Scientist: The target is DNA polymerase III subunit beta from Caldimicrobium thiodismutans.

Target sequence: MKNYKRKFRKILTNLKKLSLDYYKHNLVALVVFGSVAKDRFSPASDIDLLIILENREGNYEEFIKYFDNIESKLAKEGFLPEINPIFKGKDELKPELIYLWDTDFMILYEKGGFFSKFLENLQKFKKERLSYGKNFIEIL

Starting minibinder: GRIRLDIAFIELLQNAKEGGFEHFDEAYRRHYAGFYRLLEKQAREKAARKGRKATPAELAAMRAKVASFARRSAYMELATLSPEEIRRLPQ

A model of the two together, with the target as the first chain:
Amino acid sequence: MKNYKRKFRKILTNLKKLSLDYYKHNLVALVVFGSVAKDRFSPASDIDLLIILENREGNYEEFIKYFDNIESKLAKEGFLPEINPIFKGKDELKPELIYLWDTDFMILYEKGGFFSKFLENLQKFKKERLSYGKNFIEIL
Amino acid sequence: GRIRLDIAFIELLQNAKEGGFEHFDEAYRRHYAGFYRLLEKQAREKAARKGRKATPAELAAMRAKVASFARRSAYMELATLSPEEIRRLPQ
């Protein structure tokens, strides 16, 4: 096993713990996507992070809260990849979000199977509603 | 109904993190202003509670934080646009 992949897994474990400690019952799901979720990443890879909340403020307020209460505490590990958080309320997660179409997901946490259910709907959407052309994707 | 998305344009937006696209620069400036307003206020209020003005070093550190958050937020905004939002972008 490559040493940096072990460090990434430790960071993700701590990220989950800190997120649950801070958000408590407001946390609906915590999901990694992009290259880290595909296990095709390098030591320079970013962590693309989807934070789904029961209730949320604006993106600036949520980012500042995330940094001050979660990310700043991760920096004590001596190795910290860049983390790109996205904040969504439950009703803002839709299958038309293009960045979700060609990625794998690593579910760090989910309440009541929320994200797993969304993935079933996403897979159905992709199978039934998307048609790939040479230069275009068509949504039927 | 049917919606047709140009793959090359979508890929360009999703790669905006590397800079050089007009849409990334516009998003970055907007997010910079938003974070600056909040973080500058916090920095000045923290110094005022200590009975002083924020120092140039404290404001420089604040601006570095604003730049970092704005870059990440601009990248993720453009990477997460809906098909309809993409079509509404200039050009």
């Amino acid at each position: 096993m490559k040493n940096y992949k072990r460090k990434f897994r430790k960071i993700l474990t701590n990220l989950k713990k800190l997120s649950l400690d801070y958000y408590k019952h407001n946390l609906v799901a915590l999901v990694v996507f992009g290259s880290v979720a595909k296990d095709r990443f390098s030591p320079a890879s970013d962590i693309d992070l989807l934070i789904i909340l029961e209730n949320r403020e604006g993106n600036y307020e949520e980012f500042i809260k995330y940094f001050d209460n979660i990310e700043s505490k991760l920096a004590k590990e001596g190795f910290l990849p860049e983390i790109n958080p996205i904040f969504k309320g439950k009703d803002e997660l839709k299958p038309e979000l293009i960045y979700l179409w060609d990625t794998d997901f690593m579910i760090l946490y989910e309440k009541g199977g929320f994200f797993s259910k969304f993935l079933e709907n996403l897979q159905k959407f992709k199978k039934e509603r998307l048609s790939y052309g040479k230069n275009f994707i068509e949504i039927l | 109904g049917r919606i047709r998305l140009d793959i090359a344009f979508i890929e360009l937006l999703q790669n905006a993190k590397e800079g050089g696209f007009e849409h990334f620069d516009e998003a970055y400036r907007r997010h910079y202003a938003g974070f600056y307003r909040l973080l500058e206020k916090q920095a000045r209020e923290k110094a005022a509670r200590k009975g002083r003005k924020a120092t140039p070093a404290e404001l420089a550190a604040m601006r570095a934080k604003v730049a970092s958050f704005a870059r990440r937020s601009a990248y993720m905004e453009l990477a997460t646009l809906s098909p309809e939002e993409i079509r509404r972008l200039p050009q």

Colleague: The structures, and whether binding rises or falls, are computed predictions that no measurement has confirmed.

Scientist: What does L5I/Q42K/M76K do to the binder?

Colleague: Predicted affinity is much lower. Originally, binder L5 lies in a strand, touching target I98 and W101 and pairing its backbone with target I137. Binder M76, in helix 3, rests against target N84 and I86, while Q42 only grazes the target. The mutant has no reliable bound structure. A charge beside the nonpolar target I86 may be costly, but the three changes cannot be separated.

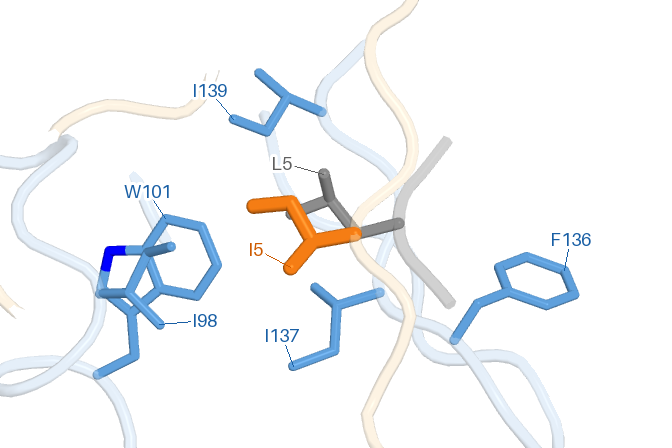
Binder L5I near target I98, W101 and I137, with the old side chain gray, the new one orange and target residues blue. Here and below, any dashes link polar atoms that lie close in one sampled model; the text follows the consensus of the predictions, so the two can differ.

Scientist: How about G1A/R4Y/R72Y?

Colleague: It is predicted to bind far worse, and its placement is uncertain. Binder G1 hardly meets the target, and binder R4 leans on target F136. Binder R72, in helix 3, touches target F63 and E82, forms a salt bridge with E71 and hydrogen-bonds to the backbone of I83. Tyrosine cannot supply that positive charge, which may contribute.

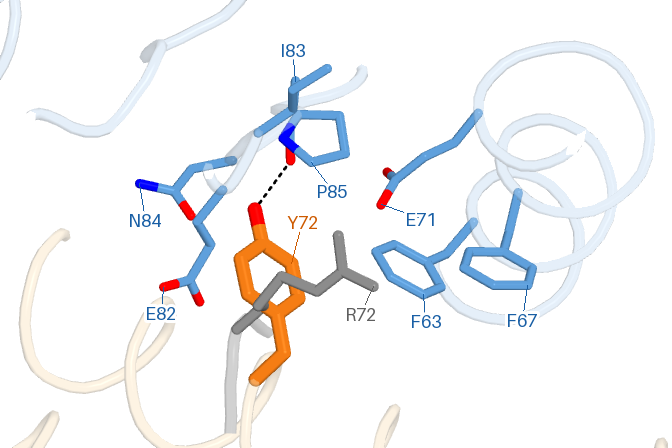
Binder R72Y with target F63, E71, E82 and I83.

Scientist: And R30Q/L38I/F69D?

Colleague: A large predicted loss, with no dependable model of the complex. In the incumbent, still the starting design, binder F69 sits against target F63, I64 and F67. Aspartate would bring a charge into that hydrophobic patch, a plausible penalty. However, helix 2 changes too, where binder L38 meets target Y60, E61 and I64, and binder R30 brushes target Y60.

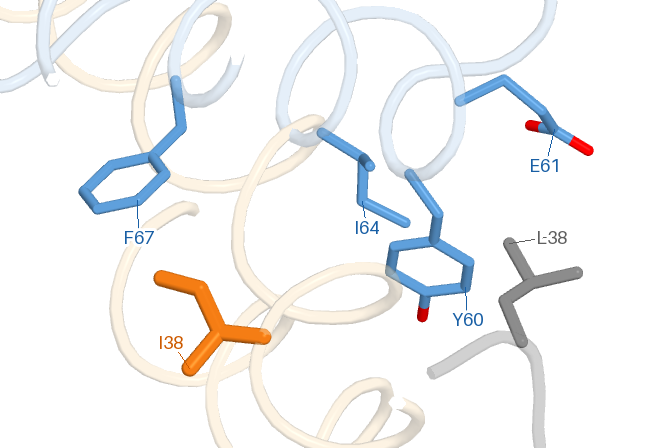
Binder L38I, laid onto the earlier design's pose, with target Y60, E61 and I64.

Scientist: What happens with L5F/R72L/P83K?

Colleague: This is expected to be a much weaker binder. Leucine cannot keep the salt bridge from binder R72 to target E71. Binder L5 and P83 both touch target I98, which would now have a bulkier ring and a charge nearby. Any of these could matter, and there is no trustworthy bound structure to distinguish them.

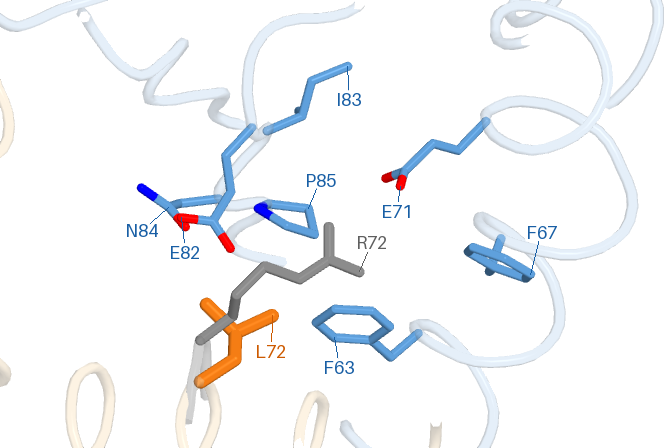
Binder R72L, laid onto the earlier design's pose, with target F63, E71 and E82.

Scientist: What about Y75H alone, in helix 3?

Colleague: Predicted affinity falls sharply. Binder Y75 lies against target N84, and with histidine the binder can no longer be placed with confidence. The smaller, more polar ring may cover that surface poorly, though so modest a contact hardly explains the size of the loss.

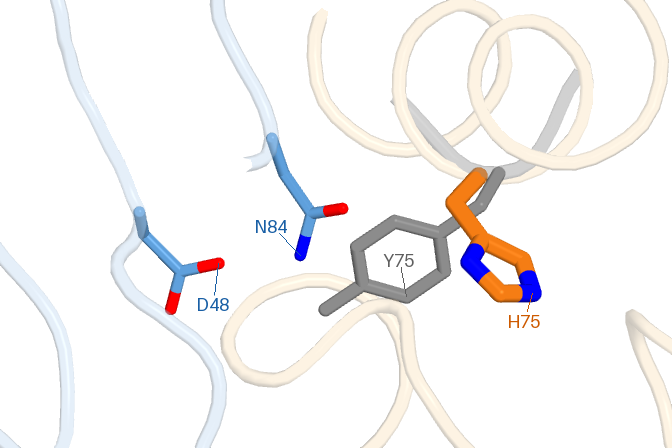
Binder Y75H with target D48 and N84.

Scientist: And F69Y, on the same helix?

Colleague: It is predicted to bind worse. Binder Y69 keeps target F63 and F67 but loses I64, and binder L38 loses its contact with target E61. The added hydroxyl probably suits this nonpolar patch poorly and shifts the ring.

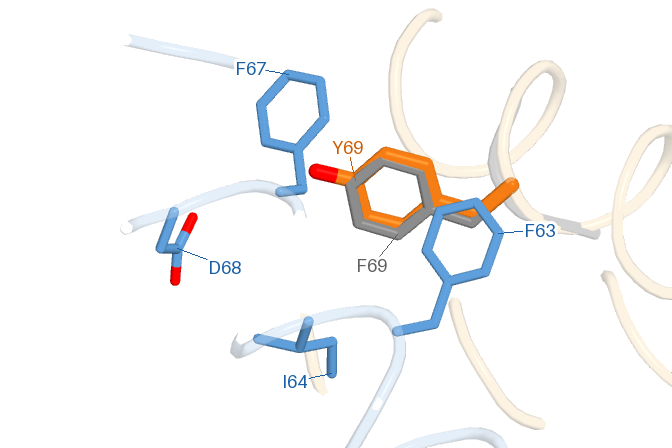
Binder F69Y with target F63, I64 and F67.

Scientist: How does K65R fare?

Colleague: The predicted loss is large. Binder K65, also in helix 3, lies along target F67 and forms a salt bridge with D68. Arginine keeps the bridge but loses the packing, and binder R72 comes away from target E82. This suggests that lysine's shape matters as well as its charge.

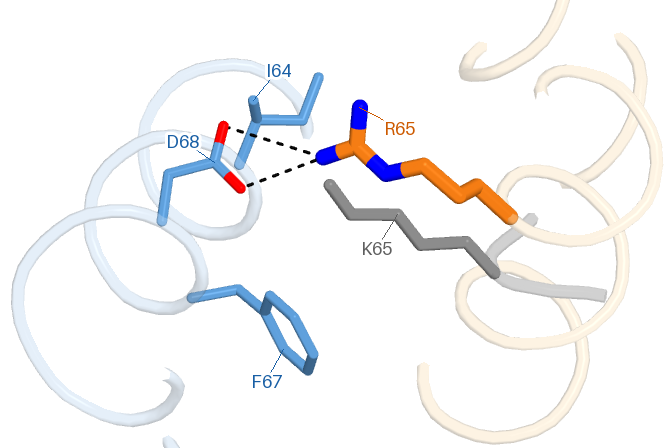
Binder K65R with target F67 and D68.

Scientist: What comes of L38M/F69Y/Y75E?

Colleague: Much lower predicted affinity, and no clear binding arrangement. The original residues cover the target's hydrophobic patch around I64 and, separately, its N84. F69Y is already unfavorable alone. A more flexible methionine and a glutamate in place of an aromatic ring may add to that, but their shares are unknown.

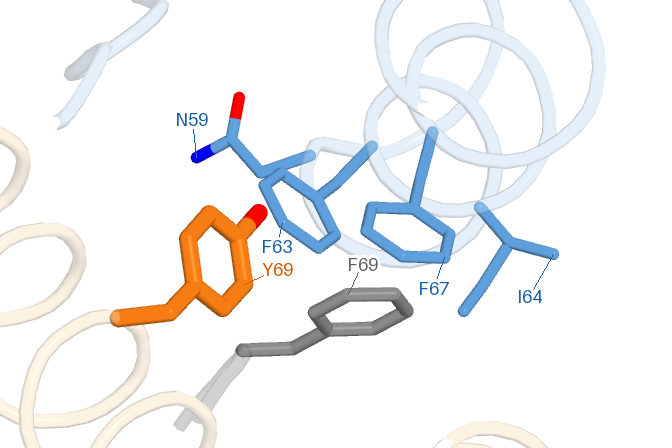
Binder F69Y with target N59, F63, I64 and F67.

Scientist: And Q14F/H31F/R72K?

Colleague: That mutant is expected to be a far weaker binder, and its contacts are uncertain. Binder Q14 only skims target I98 and Y99. Binder H31 touches target Y60 and makes a hydrogen bond to it that phenylalanine cannot. Lysine retains the charge of binder R72 but may not reach both target E71 and the I83 backbone as arginine's broad tip does. No single change can be blamed.

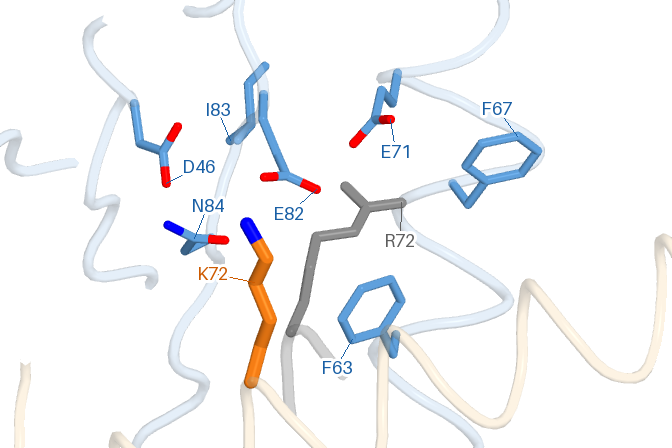
Binder R72K, laid onto the earlier design's pose, with target E71, E82 and I83.

Scientist: What does L38F do in helix 2?

Colleague: It is predicted to bind much worse. Binder L38 fits against target Y60, E61 and I64, whereas the mutant has no convincing docked position. Both side chains are hydrophobic, so the likely difficulty is fitting a larger, rigid ring into that space.

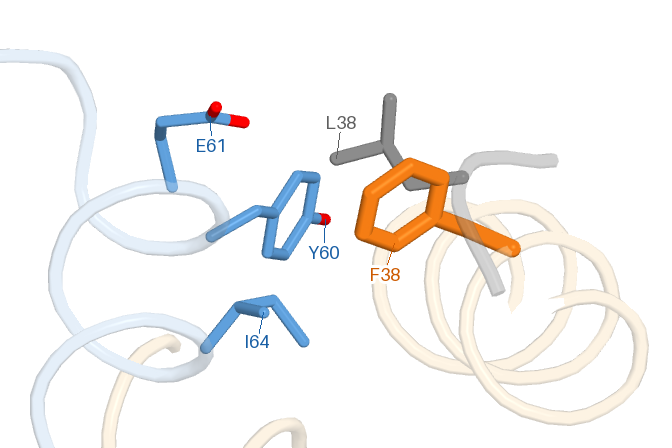
Binder L38F with target Y60, E61 and I64.

Scientist: And F35Y, a turn away?

Colleague: Predicted affinity is about the same, so the starting design stays the incumbent. Either ring contacts target Y60, F63 and I64, although binder T80 loses its contact with target I86 in the mutant. Binder position 35 seems to accommodate a hydroxyl more easily than position 69.

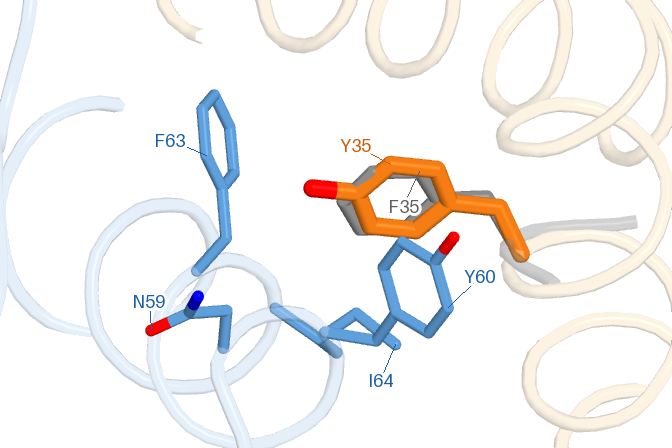
Binder F35Y with target Y60, F63 and I64.

Scientist: What about F35V?

Colleague: A predicted gain, and this mutant becomes the incumbent. Binder V35 keeps target Y60 but no longer reaches F63 or I64. Elsewhere, binder R4 gains a salt bridge with target E138. That may compensate, but the local contacts do not explain the improvement.

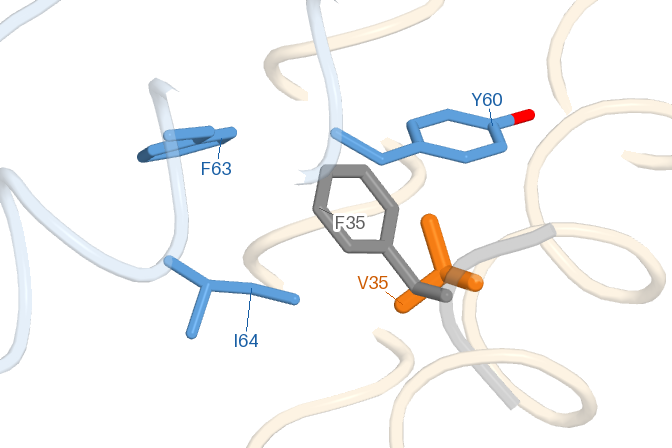
Binder F35V with target Y60, F63 and I64.

Scientist: With V35 carried forward, what does F69L do?

Colleague: Predicted affinity is far lower than the incumbent's, with no reliable complex. Leucine is still hydrophobic, but lacks the flat ring that binder F69 presents to target F63, I64 and F67. Taken with the tyrosine result, this suggests a site suited to an aromatic ring with no polar group.

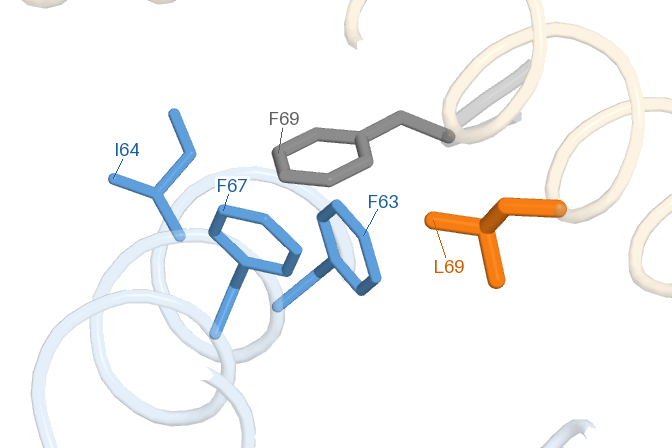
Binder F69L with target F63, I64 and F67.

Scientist: And the combination R37P/F69L/I86V?

Colleague: Again a large predicted loss, with the binder's position unresolved. Binder R37 has no persistent target contact, but proline could disrupt helix 2. Binder I86, in helix 4, touches target I98, and valine would shorten its reach. Since F69L alone does comparable harm, the other changes cannot be judged.

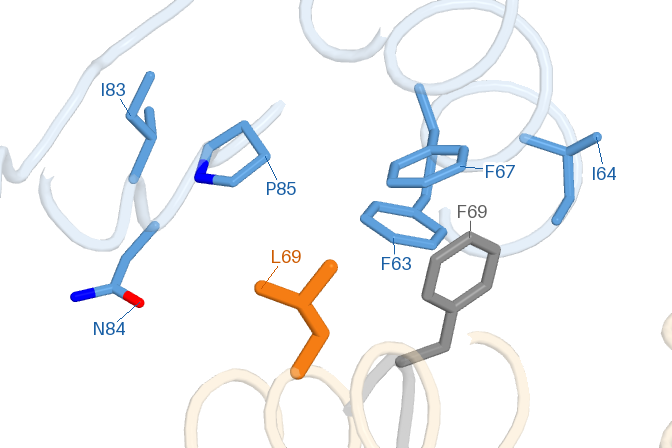
Binder F69L with target F63, I64, F67 and I83.

Scientist: How does S68D, in helix 3, compare?

Colleague: It is expected to be a much weaker binder. Binder S68 makes no lasting contact, but aspartate there puts a negative charge close to target E82. Repulsion is the likely cause, so even a position without contacts can be constrained by nearby charges.

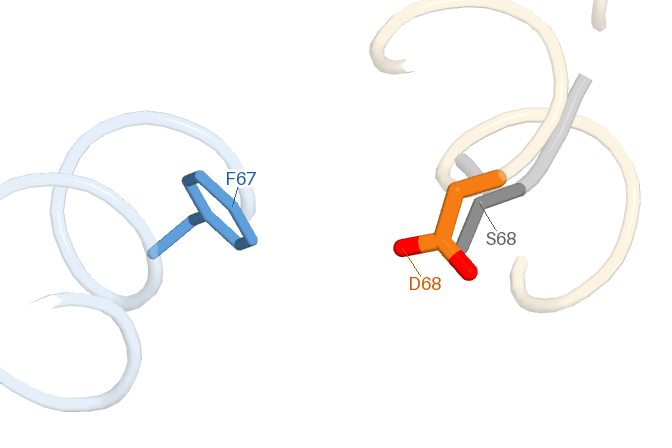
Binder S68D with target F67.

Scientist: What happens with H31N/V35F/A79V?

Colleague: Predicted affinity is much higher, making this the new incumbent. Binder N31 still touches target Y60 but lacks histidine's hydrogen bond, while binder R30 gains a backbone hydrogen bond with that tyrosine. The restored binder F35 reaches target F63 and I64 again. In helix 3, binder A79 only grazes target I86 and Y99, whereas the larger valine settles against Y99. Binder L5 also picks up contact with target I98. Fuller hydrophobic packing may explain the gain, but no change earns the credit alone, especially as valine outperforms phenylalanine at position 35 in the starting background.

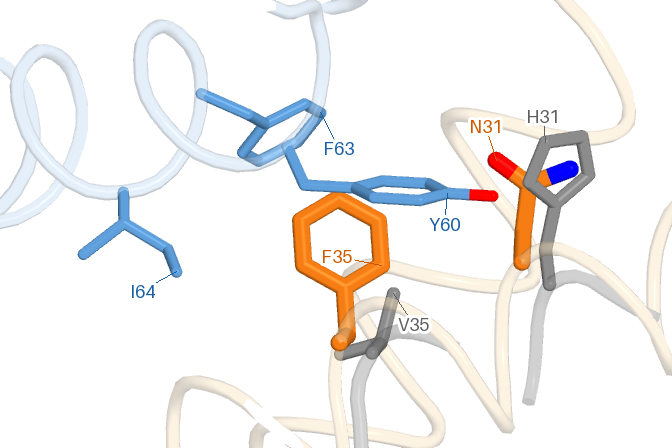
Binder V35F and H31N with target Y60, F63 and I64.

Scientist: Which design is best overall?

Colleague: That one, which has a confidently modelled interface and is predicted to bind far better than the start. With position 35 back to phenylalanine, the net difference is H31N/A79V, so the gain over the start belongs to that pair.

Final sequence: GRIRLDIAFIELLQNAKEGGFEHFDEAYRRNYAGFYRLLEKQAREKAARKGRKATPAELAAMRAKVASFARRSAYMELVTLSPEEIRRLPQ

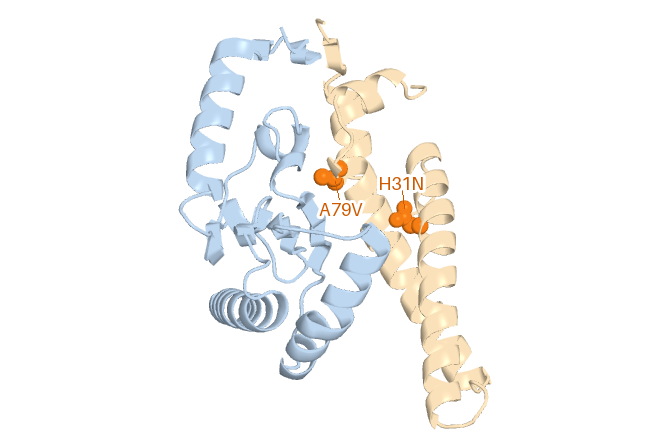
The whole final complex, with the target pale blue, the binder pale orange and the changed binder side chains N31 and V79 as orange spheres.

Scientist: So what does this target want from a binder?

Colleague: The predictions favor closely fitted nonpolar side chains over target Y60, F63, I64 and F67. On the binder, that means phenylalanine at 69 and leucine at 38, supported by L39. Position 35 is more permissive, accepting phenylalanine, tyrosine or valine.

Around that patch, they favor binder K65 against target F67 and D68, and binder Y75 against target N84. Binder R72 links target E71 and the I83 backbone and looks worth keeping, though it is never changed alone. Binder N31 and V79 are favored together, beside target Y60 and Y99 respectively. The best model also keeps backbone hydrogen bonds from binder I3, L5 and I7 to target I139, I137 and N135, and meets target D46, E82 and E138 with positive side chains.

The predictions disfavor a negative charge at binder position 68, a bulky ring at 38, histidine at 75, and either adding a hydroxyl or removing the ring at 69. Even K65R brings a large predicted loss, so preserving charge or hydrophobicity appears insufficient here unless the shape also fits.